# Fitting an antibody to the helical face of YhbY

An aspartate sits near the start of a helix in YhbY, an RNA-binding protein involved in ribosome assembly. Our starting antibody Fv reaches it with one light-chain loop, while other loops follow the helix toward its far end. Every structure and binding verdict here comes from prediction, and none has been measured.

Target sequence: MSLSQAQKKAFRSIGHHLDPVVTVSENGLSEGVIAELNRALSDHELVKVKLALPERDDRTAMLEELVAASGGELVQKIGKVALLYRHNPKGNPKLSNIKRFEEHHGRR

Starting design: VH: QVHLVQSGAEVKKPGASVKVSCKASGYTPTAYIIHWVRQAPGQRLEWMGWINTEVGNARYSQKFQDRVTITRDTSASTAYMELSSLRSEDTAVYYCALAKILDRRLYLEIWGQGTMVTVSS VL: DIVMTQSPDSLAVSLGERATINCKSSQNLLSRSFNKNRLAWYQQKPGQPPKLLFYWASTRASGVPDRFSGSGSGTDFTLTISSLQAEDVAVYYCHQNSFSKSTFGGGTKVEIK

Structure prediction before any mutation:
Amino acid sequence: MSLSQAQKKAFRSIGHHLDPVVTVSENGLSEGVIAELNRALSDHELVKVKLALPERDDRTAMLEELVAASGGELVQKIGKVALLYRHNPKGNPKLSNIKRFEEHHGRR
Amino acid sequence: QVHLVQSGAEVKKPGASVKVSCKASGYTPTAYIIHWVRQAPGQRLEWMGWINTEVGNARYSQKFQDRVTITRDTSASTAYMELSSLRSEDTAVYYCALAKILDRRLYLEIWGQGTMVTVSS
Amino acid sequence: DIVMTQSPDSLAVSLGERATINCKSSQNLLSRSFNKNRLAWYQQKPGQPPKLLFYWASTRASGVPDRFSGSGSGTDFTLTISSLQAEDVAVYYCHQNSFSKSTFGGGTKVEIK
Repeated sequence: MSLSQAQKKAFRSIGHHLDPVVTVSENGLSEGVIAELNRALSDHELVKVKLALPERDDRTAMLEELVAASGGELVQKIGKVALLYRHNPKGNPKLSNIKRFEEHHGRR
Repeated sequence: QVHLVQSGAEVKKPGASVKVSCKASGYTPTAYIIHWVRQAPGQRLEWMGWINTEVGNARYSQKFQDRVTITRDTSASTAYMELSSLRSEDTAVYYCALAKILDRRLYLEIWGQGTMVTVSS
Repeated sequence: DIVMTQSPDSLAVSLGERATINCKSSQNLLSRSFNKNRLAWYQQKPGQPPKLLFYWASTRASGVPDRFSGSGSGTDFTLTISSLQAEDVAVYYCHQNSFSKSTFGGGTKVEIK
């Protein structure tokens, strides 16, 4: 099920403070990069990736590859960084960037 | 080697649905994409959509998105394409084809044998 | 959507002669970061599924005879059969895949003159 606009807006706020977990360069999309991205999405649900490619069209194409390979949903793309989201109902809430943010707000 | 084996020919009436299977044999599926492409008699190849067999996300051609559903069963190493509300112009050979994710899915390396679907009154 | 236009629609060539098939894309298929064109060629013989000939426009797939060559960049691409053989009678398709959508050319039927 795809994210609502309200969910995307909330996730962009959380993602603003994240460091990239994966960088994709001119070496392309390797098995290691895919495995690392899938692990990060399973653990954290919301992750930031860096597209270290000089051309905008190439960054757009690589992002489509990453979405196809991971099943992550694009939340935001700004310049050379993008936010991807993949829900993991069986994940550890202590690792989730979404659930940790929600607990922080719920304790206010 | 991976081989794609499709289900047998189907004869359907207008308004019915058809579900074609595509089984990957030789190796267990890894992160790869199955595309569905059809070809009406004497016509060009026409892309319908794809599915990532590991995670289950799919993408559809705008022409077919209202009538096609692509699914998979990872335990059976099988992808499925279901086309609903069949019309006579849906008479075609339906192919599945495999693209490796690491090769950036720019080409369809392995093709199934094709499944003839005939839609007639 | 990217439009792929092939020419000619059909081509009759004498055995041993050169066959030339053209493909134009409505958009530039060159990935500058990777220096690769997102274009493939397929051969389809009667009653058979398509068979991959070239990917990245000019990279030969396994088992494709040396008489076949792929060339071009950007929006204009060419498949050449330097010396046509009887087994080369087929329809040839160019293909682009942008990962969100996939487009085939209209095909070029190659026959023996």

HC and LC mark the antibody's heavy and light chains, and residues without either label belong to the target. Numbering is sequential along each chain. Each round mutates the template, meaning the best design so far, and is compared with it.

## CDR-L1 and the two ends of the helix

What happens with HC I33Q and LC F34M together? HC I33 only grazes A68, while LC F34 lies against E26, G28, L53 and M62. The pair ranks far lower, with no reliable placement on the target. Losing the aromatic ring may matter, but the two mutations cannot be separated.

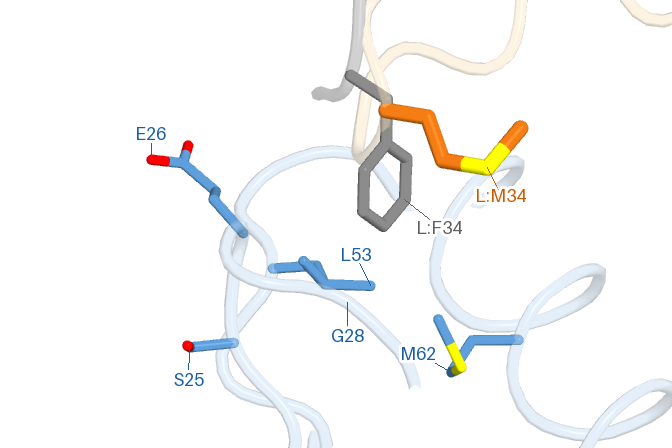
LC F34M overlaid on the template's pose near E26, G28, L53 and M62, with the old side chain gray, the new one orange and target residues blue. Each close-up shows one of several predicted models, with close polar atoms joined by dashes; the description keeps to bonds found in a majority of the models.

How does HC V55I fare? The valine, in CDR-H2, rests against S70 at the far end of the helix. By the model, the variant is far less likely to bind, and its position is uncertain. The contacts do not explain so large an effect from one added carbon.

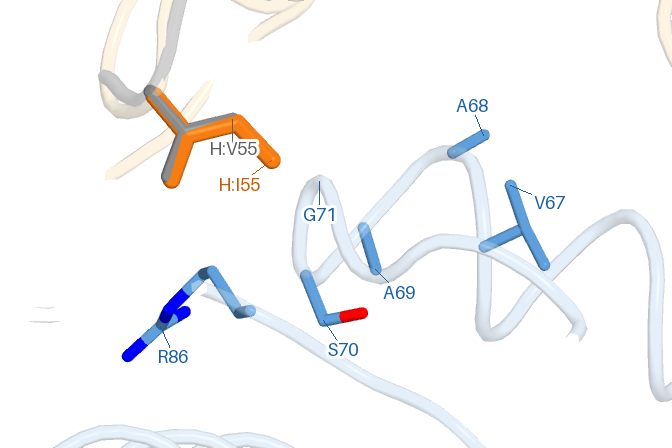
HC V55I overlaid on the template's pose near A69, S70 and G71.

What does LC S33G do? This serine sits against D58, the helix's aspartate, and hydrogen-bonds to it through both side chain and backbone. The mutation is expected to hurt badly, and no dependable complex emerges. Glycine removes the hydroxyl and may also loosen the loop.

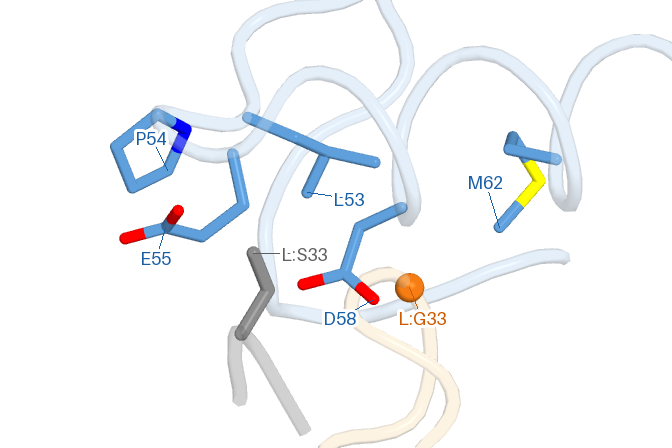
LC S33G overlaid on the template's pose near L53, E55 and D58.

What about LC S33P with LC R38K? Beside the serine's bonds to D58, LC R38 makes only glancing contact with D58 and A61. This pair ranks far lower and has no trustworthy pose. Proline lacks both the hydroxyl and the backbone NH, a plausible cause, though the lysine may contribute.

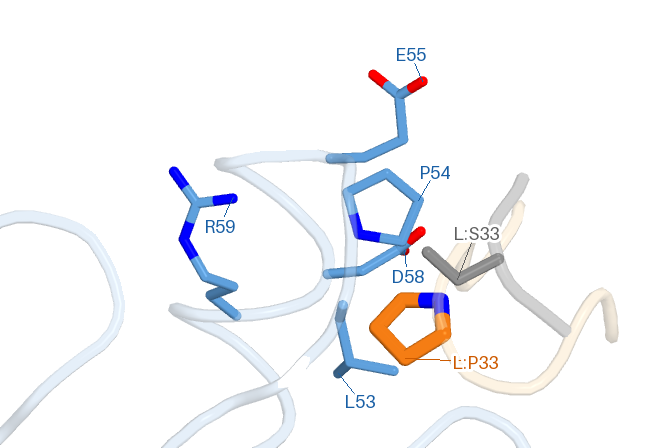
LC S33P overlaid on the template's pose near P54, E55 and D58.

How does the model judge LC R32Y? The arginine lies against E55, and its backbone hydrogen-bonds to D58. Tyrosine is predicted to be very harmful, leaving the binding mode unresolved. A flexible, positive side chain probably suits this acidic patch better than a neutral ring.

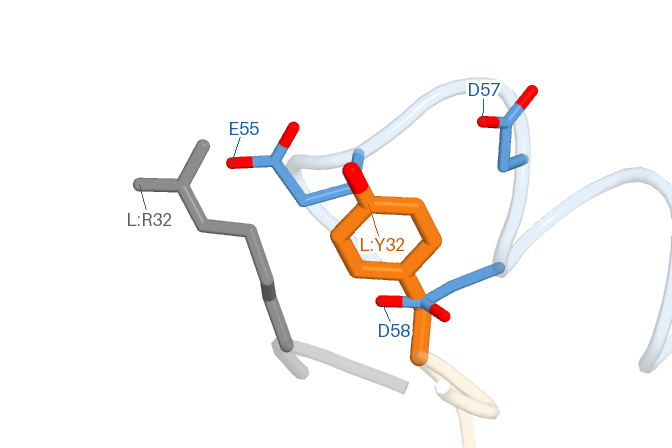
LC R32Y overlaid on the template's pose near E55, D57 and D58.

And LC S33A, at the serine that bonds to D58? It too ranks far lower, without a credible pose. Alanine keeps the backbone NH and nearly the same size, so the missing polar group is the likeliest explanation.

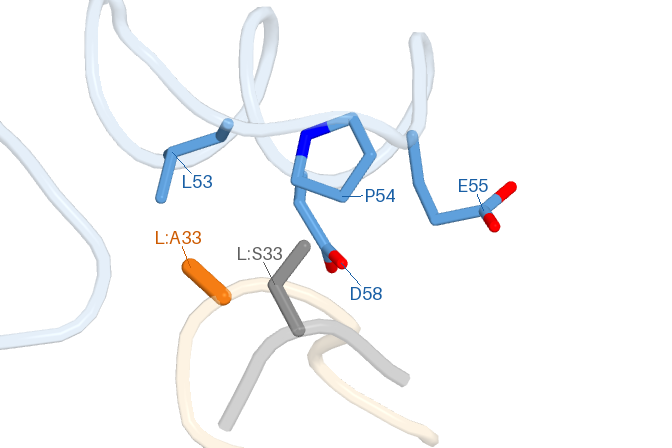
LC S33A overlaid on the template's pose near L53, E55 and D58.

What follows from LC S31G with LC F34R? LC S31 also hydrogen-bonds to D58, and LC F34 covers the patch around L53 and M62. The combination is expected to hurt. Glycine hardly reaches D58, and arginine trades the ring's packing for a hydrogen bond to the N27 backbone. Either loss could be responsible.

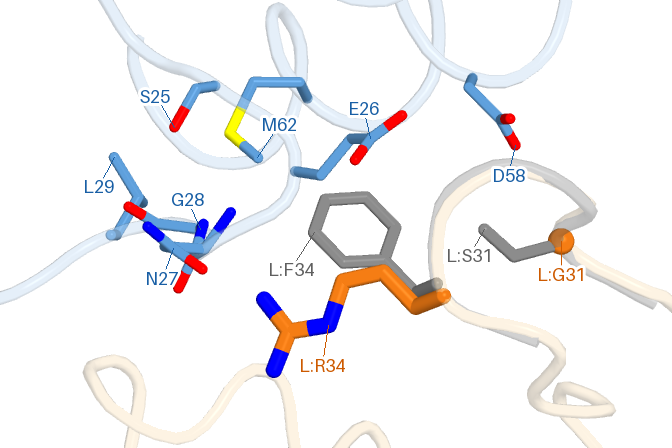
LC F34R and LC S31G near E26, N27, G28, D58 and M62.

## The middle of the helix and the neighboring loops

What is the effect of LC F99L? This CDR-L3 phenylalanine leans on E65, midway along the helix. Leucine is predicted to be helpful, and the variant becomes the template. It still touches E65, and HC T30 now meets E31. The smaller side chain may let the antibody settle more comfortably, though the contacts give no clear reason.

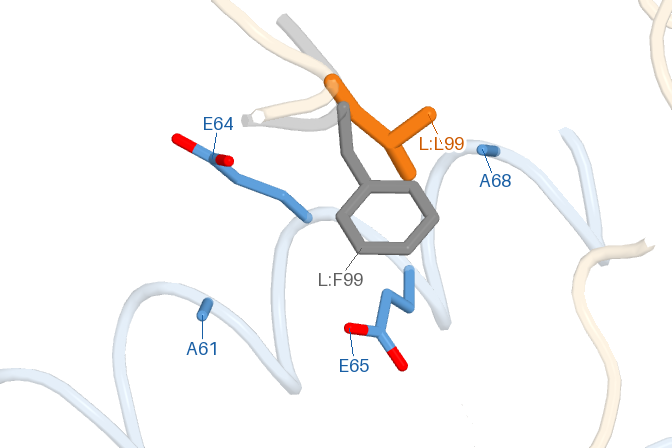
LC F99L near A61, E64, E65 and A68.

Where do LC S31A and LC F34Y leave the design? They replace a hydrogen-bond partner of D58 and the ring against E26, G28, L53 and M62. The pair is predicted to be harmless but no better, so the template stays. Alanine barely meets D58, while tyrosine lies against E26, L53 and D58. LC S33 gains contact with P54 and a hydrogen bond to the E55 backbone. The bond from LC S31 therefore seems dispensable, at least in this pairing.

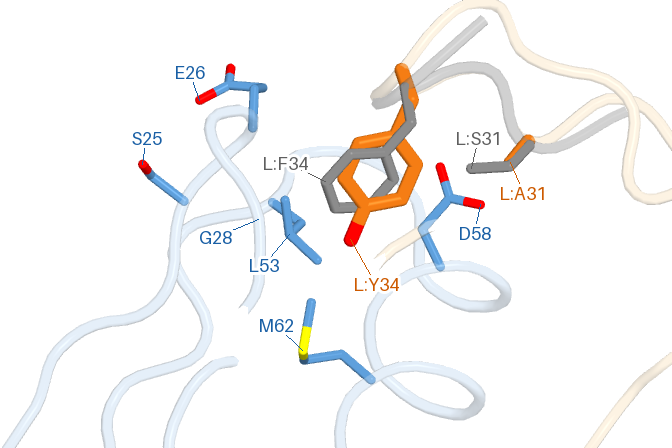
LC F34Y and LC S31A near E26, L53, D58 and M62.

What comes of HC L102D with LC S33D? The CDR-H3 leucine touches S30, E31 and I34, and the serine bonds to D58. The ranking is about the same, and neither mutation is kept. HC D102 sits against the like-charged E31, and LC D33 is close to the acidic E26, E55 and D58. However, LC D33 keeps the backbone bond to D58, hydrogen-bonds to the E55 backbone and fits against L53 and P54. These contacts may offset the repulsion, consistent with a preference for a small polar residue here.

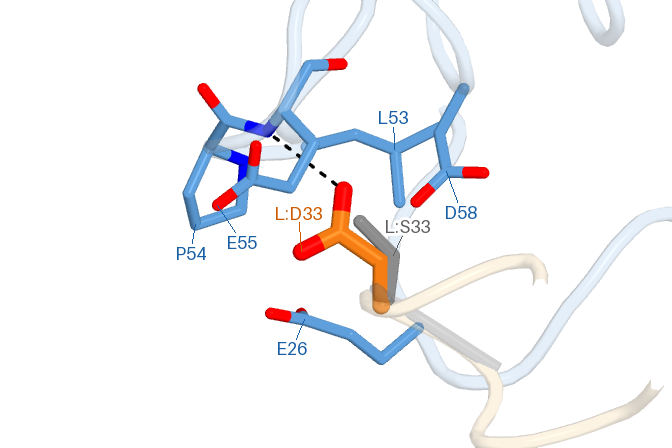
LC S33D near E26, L53, P54, E55 and D58.

## The heavy-chain loops and their light-chain neighbors

How do HC N57Q and HC R104G perform together? The asparagine hydrogen-bonds to the V67 backbone and touches G71. The arginine lies against M62 and forms a salt bridge with E65. By the model, binding becomes much less likely, and the pose is uncertain. Glutamine may be too long for the backbone bond, and glycine cannot form the salt bridge, but this round cannot apportion blame.

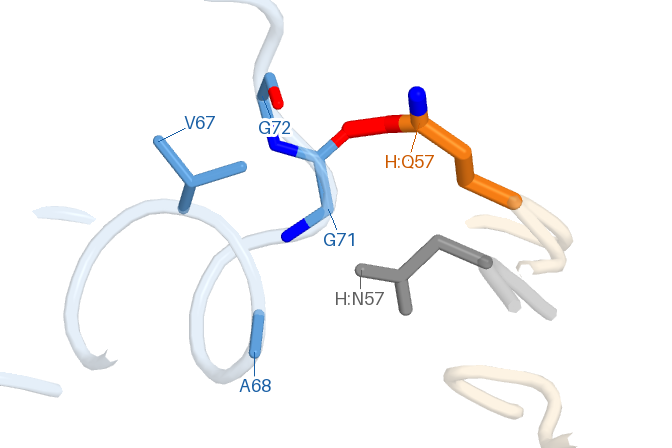
HC N57Q near V67, A68 and G71.

What happens with HC N52Y and LC S31E? The old residues hydrogen-bond to the A68 backbone and to D58, respectively. The variant ranks far lower. Tyrosine rests on I34 and A69 without that backbone bond, and glutamate brings negative charge near E65. HC N57 also loses its bond to V67, and HC T30 its hold on E31. Disrupted hydrogen bonding and charge repulsion probably both contribute.

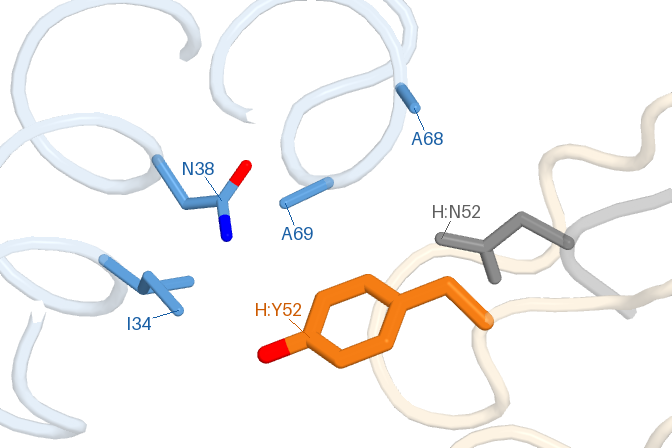
HC N52Y near I34, N38, A68 and A69.

What about HC L106K with LC S31F? The leucine lies against E65, and the serine bonds to D58. These mutations are expected to hurt. Despite its opposite charge, lysine scarcely touches E65, while phenylalanine sits on D58 and A61. HC T30 loses E31, and HC D103 loses a backbone bond with L29, suggesting that one or both mutations shift the heavy chain.

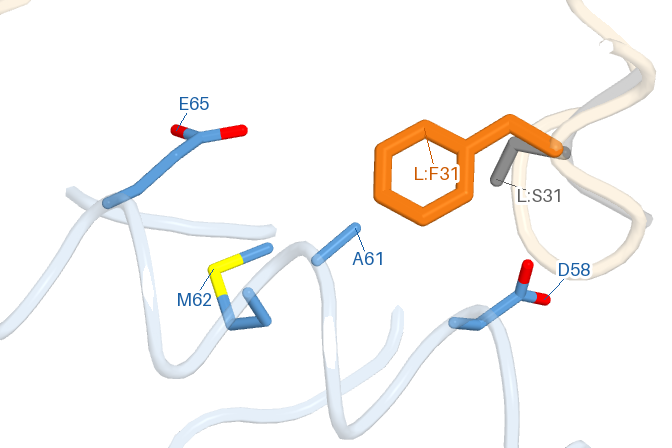
LC S31F near D58, A61, M62 and E65.

How does HC V55Y fare alongside HC R104G? The valine touches S70, and the arginine contacts M62 and forms a salt bridge with E65. This design ranks higher and becomes the template. Tyrosine hydrogen-bonds to N38 and spreads across A69, S70, G71 and R86. Glycine bonds to E65 through its backbone, and LC R38 takes over the salt bridge. HC D103 gains a hydrogen bond to the L29 backbone, while HC T30 loses one to E31.

Neither mutation can take sole credit. Tyrosine's reach and hydroxyl may supply what isoleucine could not. Since HC R104G is tolerated here, HC N57Q becomes the stronger suspect in their earlier pairing.

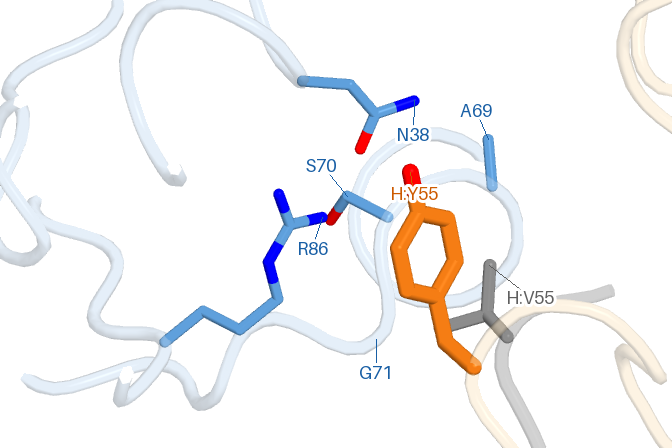
HC V55Y near N38, A69, S70, G71 and R86.

What do HC N57K and LC R32K do? The asparagine now hydrogen-bonds to the backbones of V67 and A68 and touches G71, while the arginine rests on E55. The pair is predicted to be harmful, so the template stands. Both lysines keep some packing, but HC K57 makes neither backbone bond, and HC G104 loses its bond to E65. A new hydrogen bond from LC S100 to E64 apparently does not compensate.

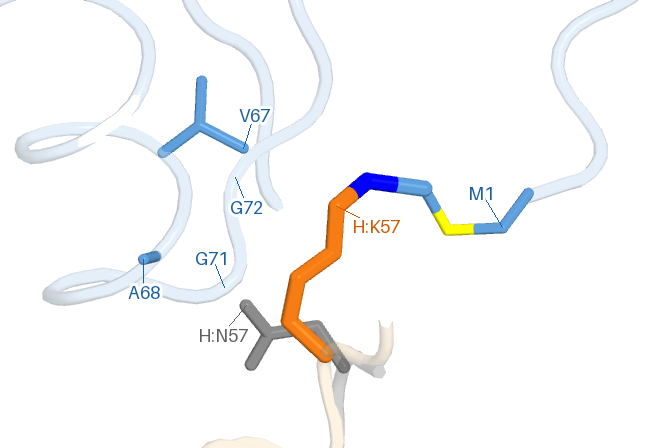
HC N57K near V67, A68 and G71.

## The whole interface

The best design carries LC F99L, HC V55Y and HC R104G. It ranks far higher than the start, and its predicted interface is confident.

Final design: VH: QVHLVQSGAEVKKPGASVKVSCKASGYTPTAYIIHWVRQAPGQRLEWMGWINTEYGNARYSQKFQDRVTITRDTSASTAYMELSSLRSEDTAVYYCALAKILDGRLYLEIWGQGTMVTVSS VL: DIVMTQSPDSLAVSLGERATINCKSSQNLLSRSFNKNRLAWYQQKPGQPPKLLFYWASTRASGVPDRFSGSGSGTDFTLTISSLQAEDVAVYYCHQNSLSKSTFGGGTKVEIK

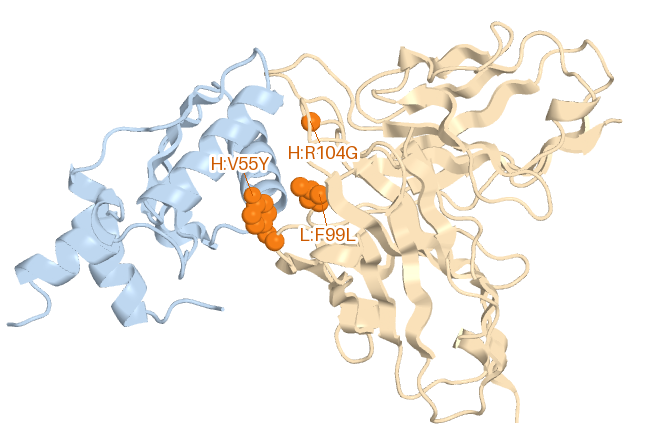
The final complex, with the target pale blue, the binder pale orange and side chains that differ from the start as orange spheres.

Around D58, the predictions favor a small hydrogen-bonding residue at LC 33, with arginine at LC 32 beside E55 and an aromatic ring at LC 34 near L53. LC 31 seems to prefer a small side chain, serine or alanine.

At mid-helix, they favor leucine at LC 99 and retaining leucine at HC 106. E65 has a positive partner in LC R38, with glycine at HC 104 bonding through its backbone. At the far end, they favor short amides at HC 52 and HC 57 for the exposed backbone of V67 to A69, and tyrosine at HC 55 reaching N38. Several of these preferences rest on paired mutations and remain tentative.

The clearest changes to avoid, by the model, are glycine or alanine at LC 33, tyrosine at LC 32 and isoleucine at HC 55. Lengthening either CDR-H2 asparagine also looks risky, and adding positive charge is no guarantee of better predicted binding, even on this acidic face.